Biochemist: The target is the FLYWCH-type domain-containing protein from Nosema granulosis.

Target sequence: MENNFIKIKSLRNCEKLIHMHYEYNLSSKNDATETWRCVERDCKGRVLLDLSKGTISIKKEHLHPPPPFFKVKRLIYNNQIIKFAETTEYSSSKIYDLVRTGLSELESLLVKKKNVHKLVGDKRKRQDSFNDSNIPLFFVFYPA

Starting nanobody: EVQLVESGGGLVQAGGSLRLSCVASGIFIMVNDLAWYRQPPGNERDWVATIKRDGTEYADSVKGRFTVSRDNAKNTLYLQMNSLEPEDTATYYCWDEDFSIWGQGTLVTVSS

This is the structural model for those sequences.
Amino acid sequence: MENNFIKIKSLRNCEKLIHMHYEYNLSSKNDATETWRCVERDCKGRVLLDLSKGTISIKKEHLHPPPPFFKVKRLIYNNQIIKFAETTEYSSSKIYDLVRTGLSELESLLVKKKNVHKLVGDKRKRQDSFNDSNIPLFFVFYPA
Amino acid sequence: EVQLVESGGGLVQAGGSLRLSCVASGIFIMVNDLAWYRQPPGNERDWVATIKRDGTEYADSVKGRFTVSRDNAKNTLYLQMNSLEPEDTATYYCWDEDFSIWGQGTLVTVSS
Repeated sequence: MENNFIKIKSLRNCEKLIHMHYEYNLSSKNDATETWRCVERDCKGRVLLDLSKGTISIKKEHLHPPPPFFKVKRLIYNNQIIKFAETTEYSSSKIYDLVRTGLSELESLLVKKKNVHKLVGDKRKRQDSFNDSNIPLFFVFYPA
Repeated sequence: EVQLVESGGGLVQAGGSLRLSCVASGIFIMVNDLAWYRQPPGNERDWVATIKRDGTEYADSVKGRFTVSRDNAKNTLYLQMNSLEPEDTATYYCWDEDFSIWGQGTLVTVSS
């Protein structure tokens, strides 16, 4: 199937939707549909996701061309690096090697070793630092 | 660019076996929750099996006959289908839950 849309969750558990290279934030949802709004503040672009059919319909056009797809790819790869850090015991070096497996030479340029180490370190430090009863105020940093 | 592509469907006689493949590109599936669904002719899409990091789950209708697995080195999800019955006739779809991505489907026809 052609890639109609992609949903992504960040470390802050904020959902993102990607459709036709545009990035969206969740605006509202119910049992049947979700409404997604363009992340660009001055853009009224909006799509509706039909949850039963899994299809996107465009409700409002964007005021700008779609961003370059490499920005979308970087968002995807960062999400997967964080998922590796969350769900495996792999070292950041091993995660770096795994994420780059199967990437083209050009795509590999989007995955920097320094960024992988930072994302993995930040995710695992946040998990290790929290105490359920005495959680201090932290800022979670996402590179990009 | 991001896509799931199923293959391995075809015509098989009842009692036979098939192995379906779902190859991912643009994402890595090893840390994602993945599933197989099927859509029998004229019917709604039904859940078949799920593979998570922590284990696998199967619909009652396929338990003991179907096995879901993944090969992380090949970025591929598999569905091994044994002891096929005519009721297993359907288009089979690969699904990545983390990214909400469907494959295009592969048709399986089980004849008596």

Structural biologist: The structures and binding effects are all computed, not measured, and could be mistaken.

Biochemist: Numbering each chain sequentially, is the nanobody variant p.Phe28Ser/p.Phe99Trp a weaker or stronger partner?

Structural biologist: Much weaker, the prediction says, with no reliable placement. Binder Phe28 in CDR1 originally rests against target Val99 and Leu103, and Phe99 in CDR3 against target Ile6, Ile8, Ile76 and Gln80. Small, polar serine or bulky tryptophan could spoil these largely hydrophobic fits.

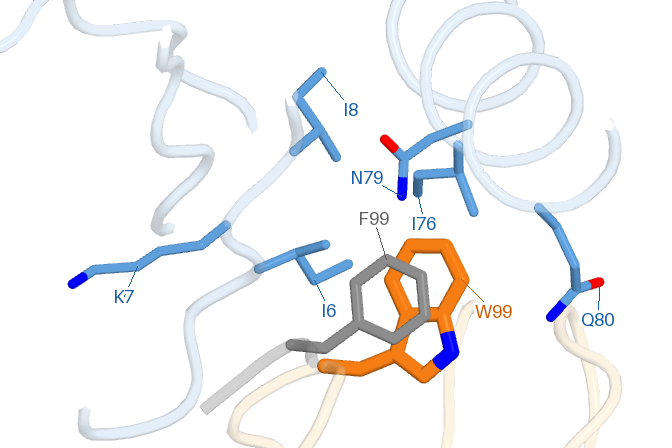
p.Phe99Trp near target Ile6, Ile8 and Ile76, with the old side chain gray, the new orange and target residues blue. The close-ups each come from a single predicted structure, whose polar contacts are dashed; a bond that most other predictions lack is treated as absent in the text.

Biochemist: What would you expect from p.Gly26Lys/p.Asp98Trp/p.Ser100Tyr?

Structural biologist: Expect far weaker binding, with no convincing complex. Tryptophan cannot keep binder Asp98's salt bridge to target Lys83, though added bulk at the other positions may also matter.

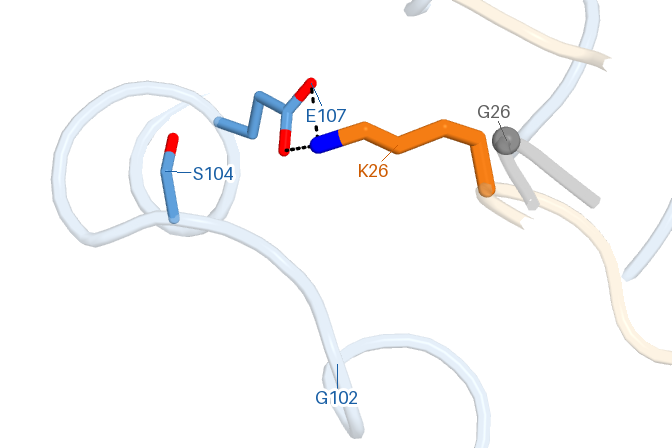
p.Gly26Lys near target Gly102, Ser104 and Glu107.

Biochemist: Would p.Asp98Glu/p.Phe99Asp strengthen the grip?

Structural biologist: No, it weakens the predicted grip. Both new acids pair with target Lys83, but binder residue 99 loses target Ile8, Ile76 and Gln80, plus its backbone hydrogen bond to Lys7. Charge seems a poor substitute for that packing.

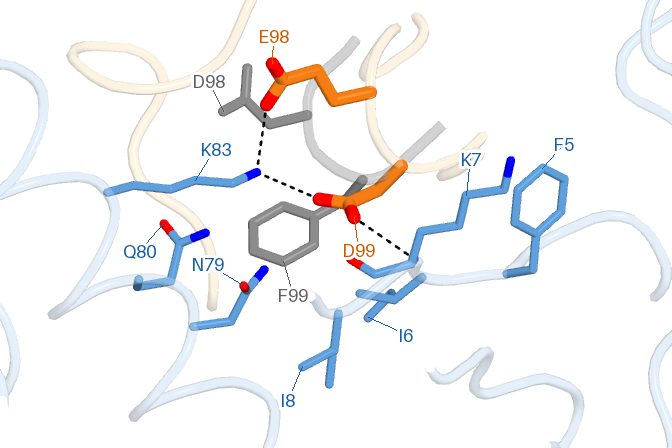
p.Asp98Glu/p.Phe99Asp near target Ile6 and Lys83.

Biochemist: Does p.Phe28Thr/p.Ser100Glu/p.Ile101Phe make a weaker binder?

Structural biologist: No, modelled binding is about unchanged. Binder Thr28 trades target Val99 and Leu103 for Phe84, Glu100 forms a salt bridge with target Lys7, and Phe101 reaches target Asn4. Gains and losses may cancel.

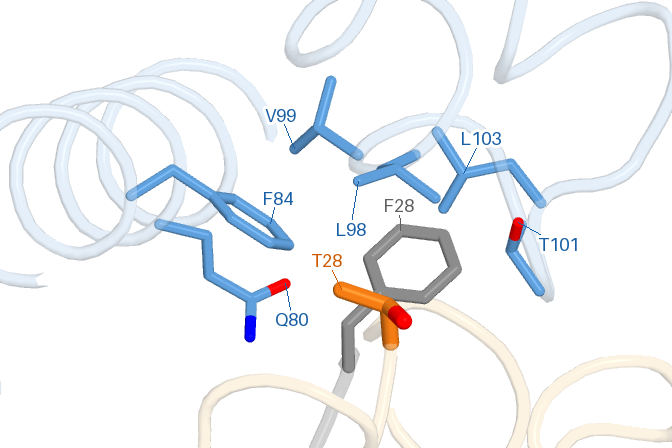
p.Phe28Thr near target Gln80, Phe84 and Val99.

Biochemist: Is p.Val31Trp/p.Asn32Glu a gain or a loss?

Structural biologist: A large predicted loss, leaving the docking uncertain. Binder Val31 lies against target Lys83 and Phe84, where tryptophan may not fit, while Glu32 would bring a charge near target Gln80.

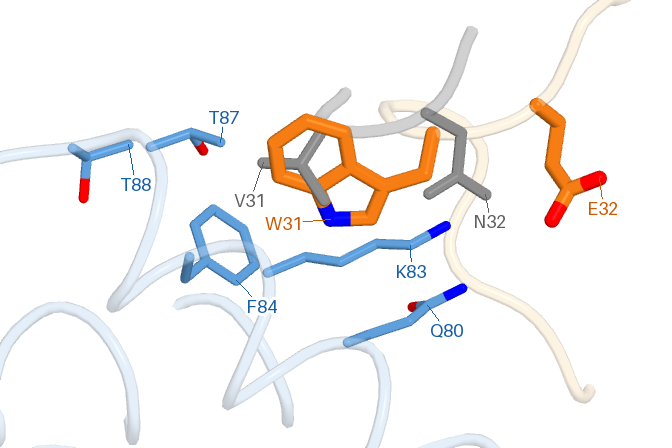
p.Val31Trp/p.Asn32Glu near target Gln80, Lys83 and Phe84.

Biochemist: Is p.Arg53Asp/p.Phe99Asn a weaker or stronger partner?

Structural biologist: Far weaker, as computed, with no settled arrangement. The binder gives up both the Phe99 ring and CDR2's Arg53, which hydrogen-bonds to target Thr87's backbone. Either could be responsible.

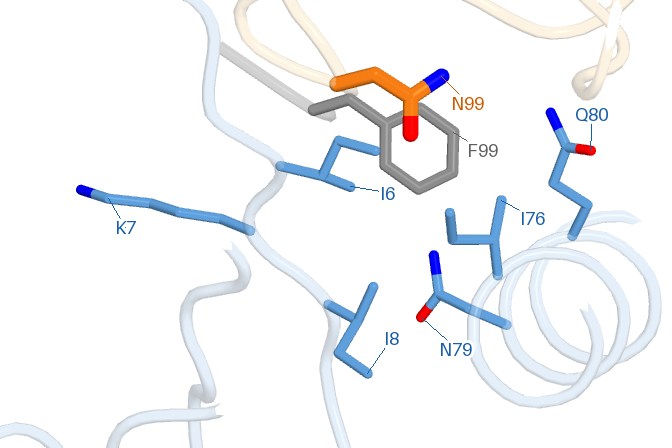
p.Phe99Asn near target Ile6, Ile8 and Ile76.

Biochemist: What should I expect of p.Val31Met/p.Ile101Met?

Structural biologist: Expect weaker binding. Binder Met31 still touches target Lys83 and Phe84, Met101 still touches target Ile6, and hydrogen bonds to Lys83 appear. The contacts don't explain the decline.

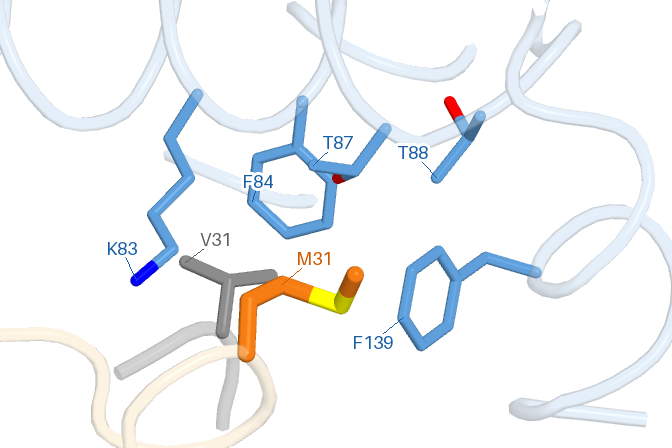
p.Val31Met near target Lys83 and Phe84.

Biochemist: Would p.Phe28Trp/p.Ser100Asp tighten the hold?

Structural biologist: No, the modelled hold loosens. Binder Trp28 adds packing with target Tyr77 and Gln80, and Asp100 with target Lys7. The old contacts survive, so the cause is unclear.

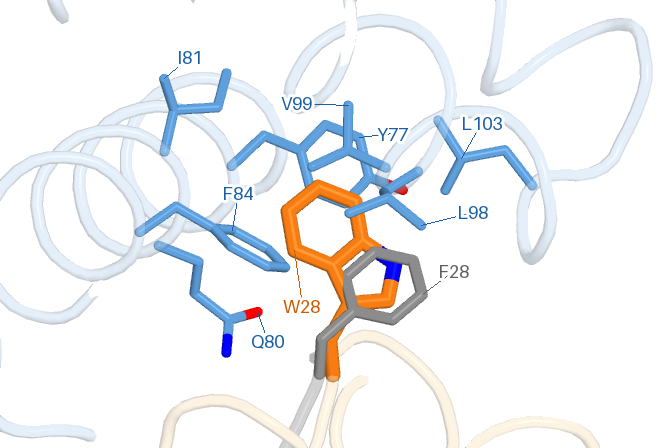
p.Phe28Trp near target Tyr77, Gln80, Val99 and Leu103.

Biochemist: Does p.Phe28Trp/p.Phe99Tyr/p.Ser100Arg weaken binding?

Structural biologist: No, predicted binding stays roughly level, so the start remains the best design so far. Binder Tyr99 loses target Ile76 but keeps Ile6 and Ile8 and hydrogen-bonds to Asn79 and Gln80, suggesting a similar ring is tolerated. Binder Trp28 shifts to target Phe84 and Leu98, and Arg100 reaches target Lys7.

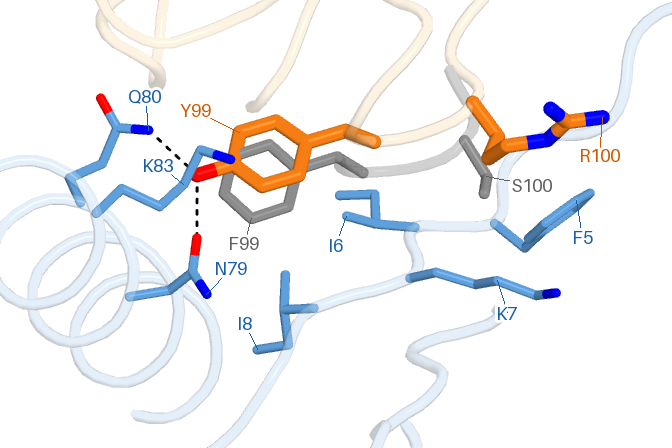
p.Phe99Tyr/p.Ser100Arg near target Ile6, Lys7, Asn79 and Gln80.

Biochemist: Do you see p.Gly26Asn/p.Phe99Ile/p.Ser100Gly as a gain or a loss?

Structural biologist: A heavy computed loss, without a dependable complex. Isoleucine is hydrophobic but may not fill the space of binder Phe99. Glycine could also loosen CDR3 where Ser100 leans on target Phe5.

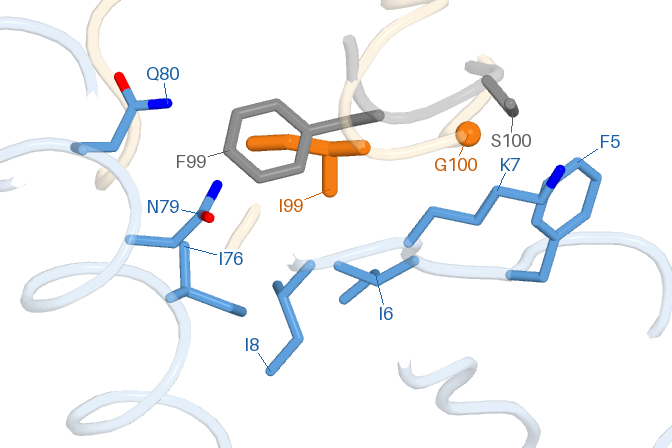
p.Phe99Ile/p.Ser100Gly near target Phe5, Ile6 and Ile8.

Biochemist: Is p.Phe28Met/p.Arg53Lys/p.Phe99Asn weaker or stronger?

Structural biologist: Much weaker in the prediction, which cannot place it securely. Methionine stays hydrophobic and lysine positive, so I suspect polar Asn99 facing the target's isoleucines, although it isn't isolated here.

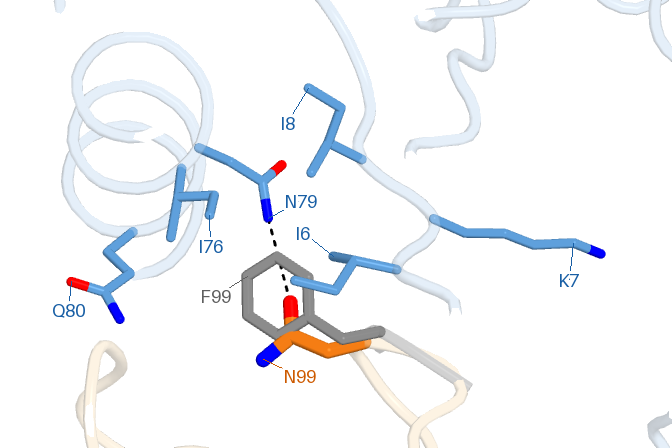
p.Phe99Asn near target Ile6, Ile8 and Gln80.

Biochemist: What would you expect with p.Ile27Leu/p.Arg53Gln/p.Asp54Ser?

Structural biologist: Expect stronger binding, making this the best design so far. Binder Gln53 exchanges arginine's contacts with target Thr87 for packing against Thr88. Leu27 only grazes the target, and Ser54 makes no lasting contact. Meanwhile, binder Asn32 gains a hydrogen bond to target Gln80, and Asp33 a salt bridge to target Lys83, so the benefit may come from CDR1 reseating.

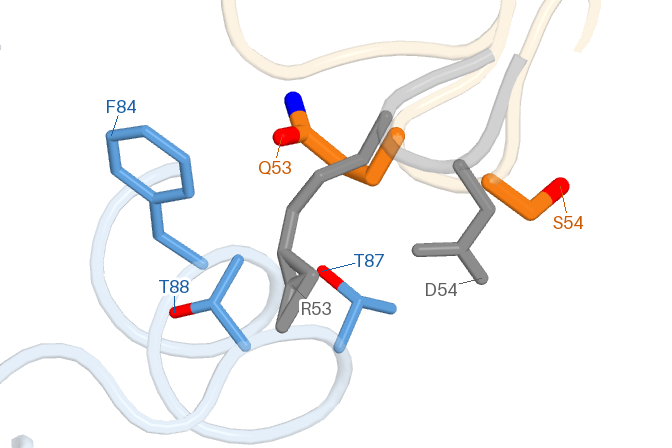
p.Arg53Gln/p.Asp54Ser near target Phe84, Thr87 and Thr88, with the old binder overlaid on the new pose.

Biochemist: Would adding p.Ile29Val/p.Lys52Arg to that strengthen the grip?

Structural biologist: Yes, predicted binding strengthens, and both mutations carry forward. Neither position steadily touches the target before or after, so contacts offer no explanation. An effect on loop shape is possible.

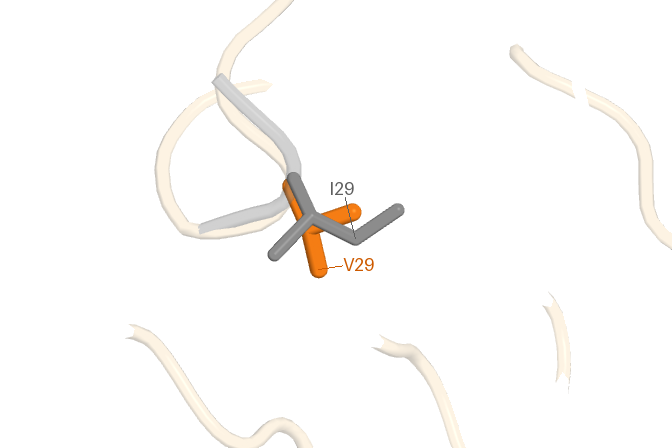
p.Ile29Val, with no target residue close enough to draw.

Biochemist: Does p.Phe28Leu/p.Met30Ile make it a weaker binder?

Structural biologist: No, a stronger one as modelled, and it becomes the best design so far. Binder Leu28 keeps target Tyr77, Val99 and Leu103 and the backbone hydrogen bond to Gln80, while trading Gln80 packing for Gly102. Binder Ile30 retains target Phe84. Compact, branched side chains may sit more snugly on this hydrophobic surface.

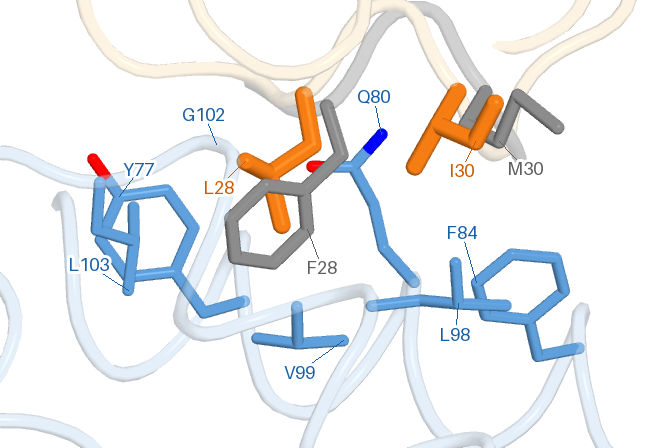
p.Phe28Leu/p.Met30Ile near target Tyr77, Phe84, Val99 and Leu103.

Biochemist: Is p.Leu27Ile/p.Leu28Phe/p.Asn32Pro a gain or a loss?

Structural biologist: A large predicted loss, with no trustworthy docking. Binder Ile27 and Phe28 are accommodated in the starting design, which points toward proline. It removes the Asn32 side chain, a hydrogen-bond partner of target Gln80, and may distort CDR1.

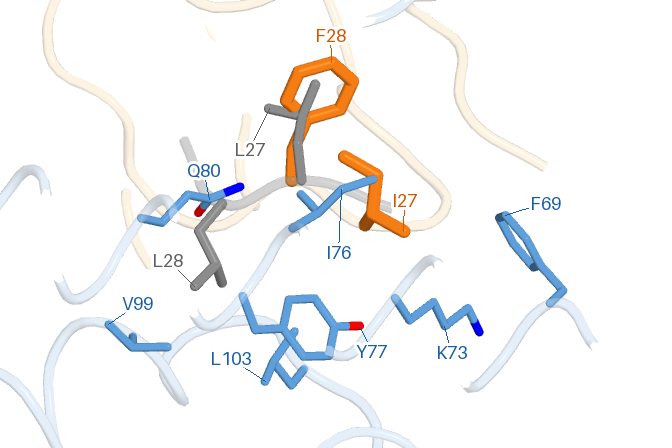
p.Leu27Ile/p.Leu28Phe near target Ile76, Tyr77 and Gln80.

Biochemist: What do you expect from p.Ile30Ala/p.Asp98Glu?

Structural biologist: Expect weaker binding. Binder Ala30 still touches target Phe84, and Glu98 keeps the salt bridge to target Lys83 but not the packing. Binder Asp33 loses its own bridge to Lys83, and framework Asn72 leaves target Leu98 and Thr101. The altered side-chain lengths may shift the whole fit.

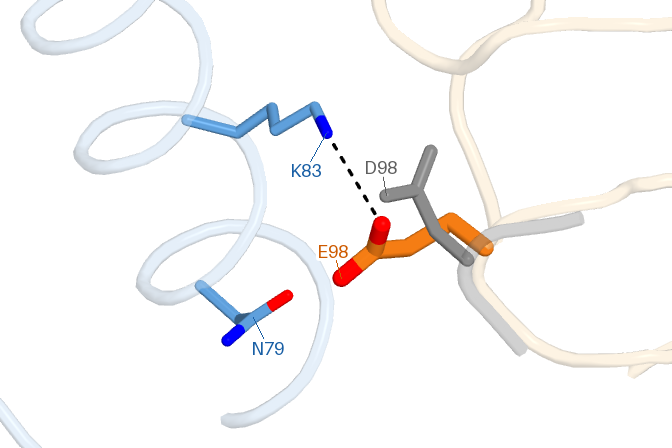
p.Asp98Glu near target Asn79 and Lys83.

Biochemist: Would p.Gly26Trp/p.Phe99Ser/p.Ile101Met strengthen the grip?

Structural biologist: No, the computed grip is far weaker. Binder Trp26 settles against target Phe69, Val72, Lys73 and Ile76, and Met101 keeps target Ile6. But Ser99, despite a backbone hydrogen bond to target Lys7, loses Ile8, Ile76 and Gln80, while binder Leu28 loses target Tyr77 and Gly102. The new packing apparently cannot compensate.

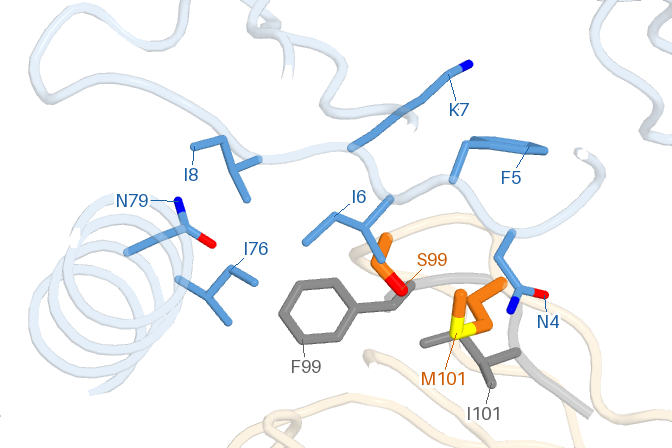
p.Phe99Ser/p.Ile101Met near target Ile6, Lys7, Ile8 and Ile76.

Biochemist: Which design is best overall?

Structural biologist: The one carrying p.Ile27Leu/p.Phe28Leu/p.Ile29Val/p.Met30Ile/p.Lys52Arg/p.Arg53Gln/p.Asp54Ser. It is predicted to bind far better than the start, with a confidently modelled interface.

Final sequence: EVQLVESGGGLVQAGGSLRLSCVASGLLVIVNDLAWYRQPPGNERDWVATIRQSGTEYADSVKGRFTVSRDNAKNTLYLQMNSLEPEDTATYYCWDEDFSIWGQGTLVTVSS

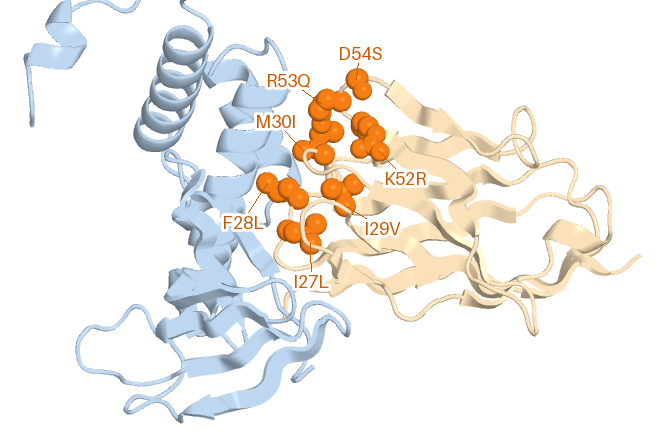
The final complex, with the target pale blue, the binder pale orange and side chains differing from the start as orange spheres.

Biochemist: What does this target want from a binder?

Structural biologist: The predictions favor hydrophobic anchors with polar contacts between them. Binder position 99 suits phenylalanine against target Ile6, Ile8 and Ile76, with binder Val2 and Ile101 alongside. Tyrosine seems tolerable, but every variant with another replacement there fares worse, always in company with other mutations.

In CDR1, they favor branched hydrophobic residues: Leu28 against target Tyr77, Val99 and Leu103, and Ile30 and Val31 against target Phe84. Binder Asn32 hydrogen-bonds to target Gln80, Asp33 and Asp98 pair with target Lys83, and neutral Gln53 lies against target Phe84, Thr87 and Thr88.

They argue against losing the ring at binder position 99 and, more tentatively, against bulk at 26 or 31, proline or glutamate at 32, and replacing Asp98. Extra contacts alone do not reliably improve predicted binding.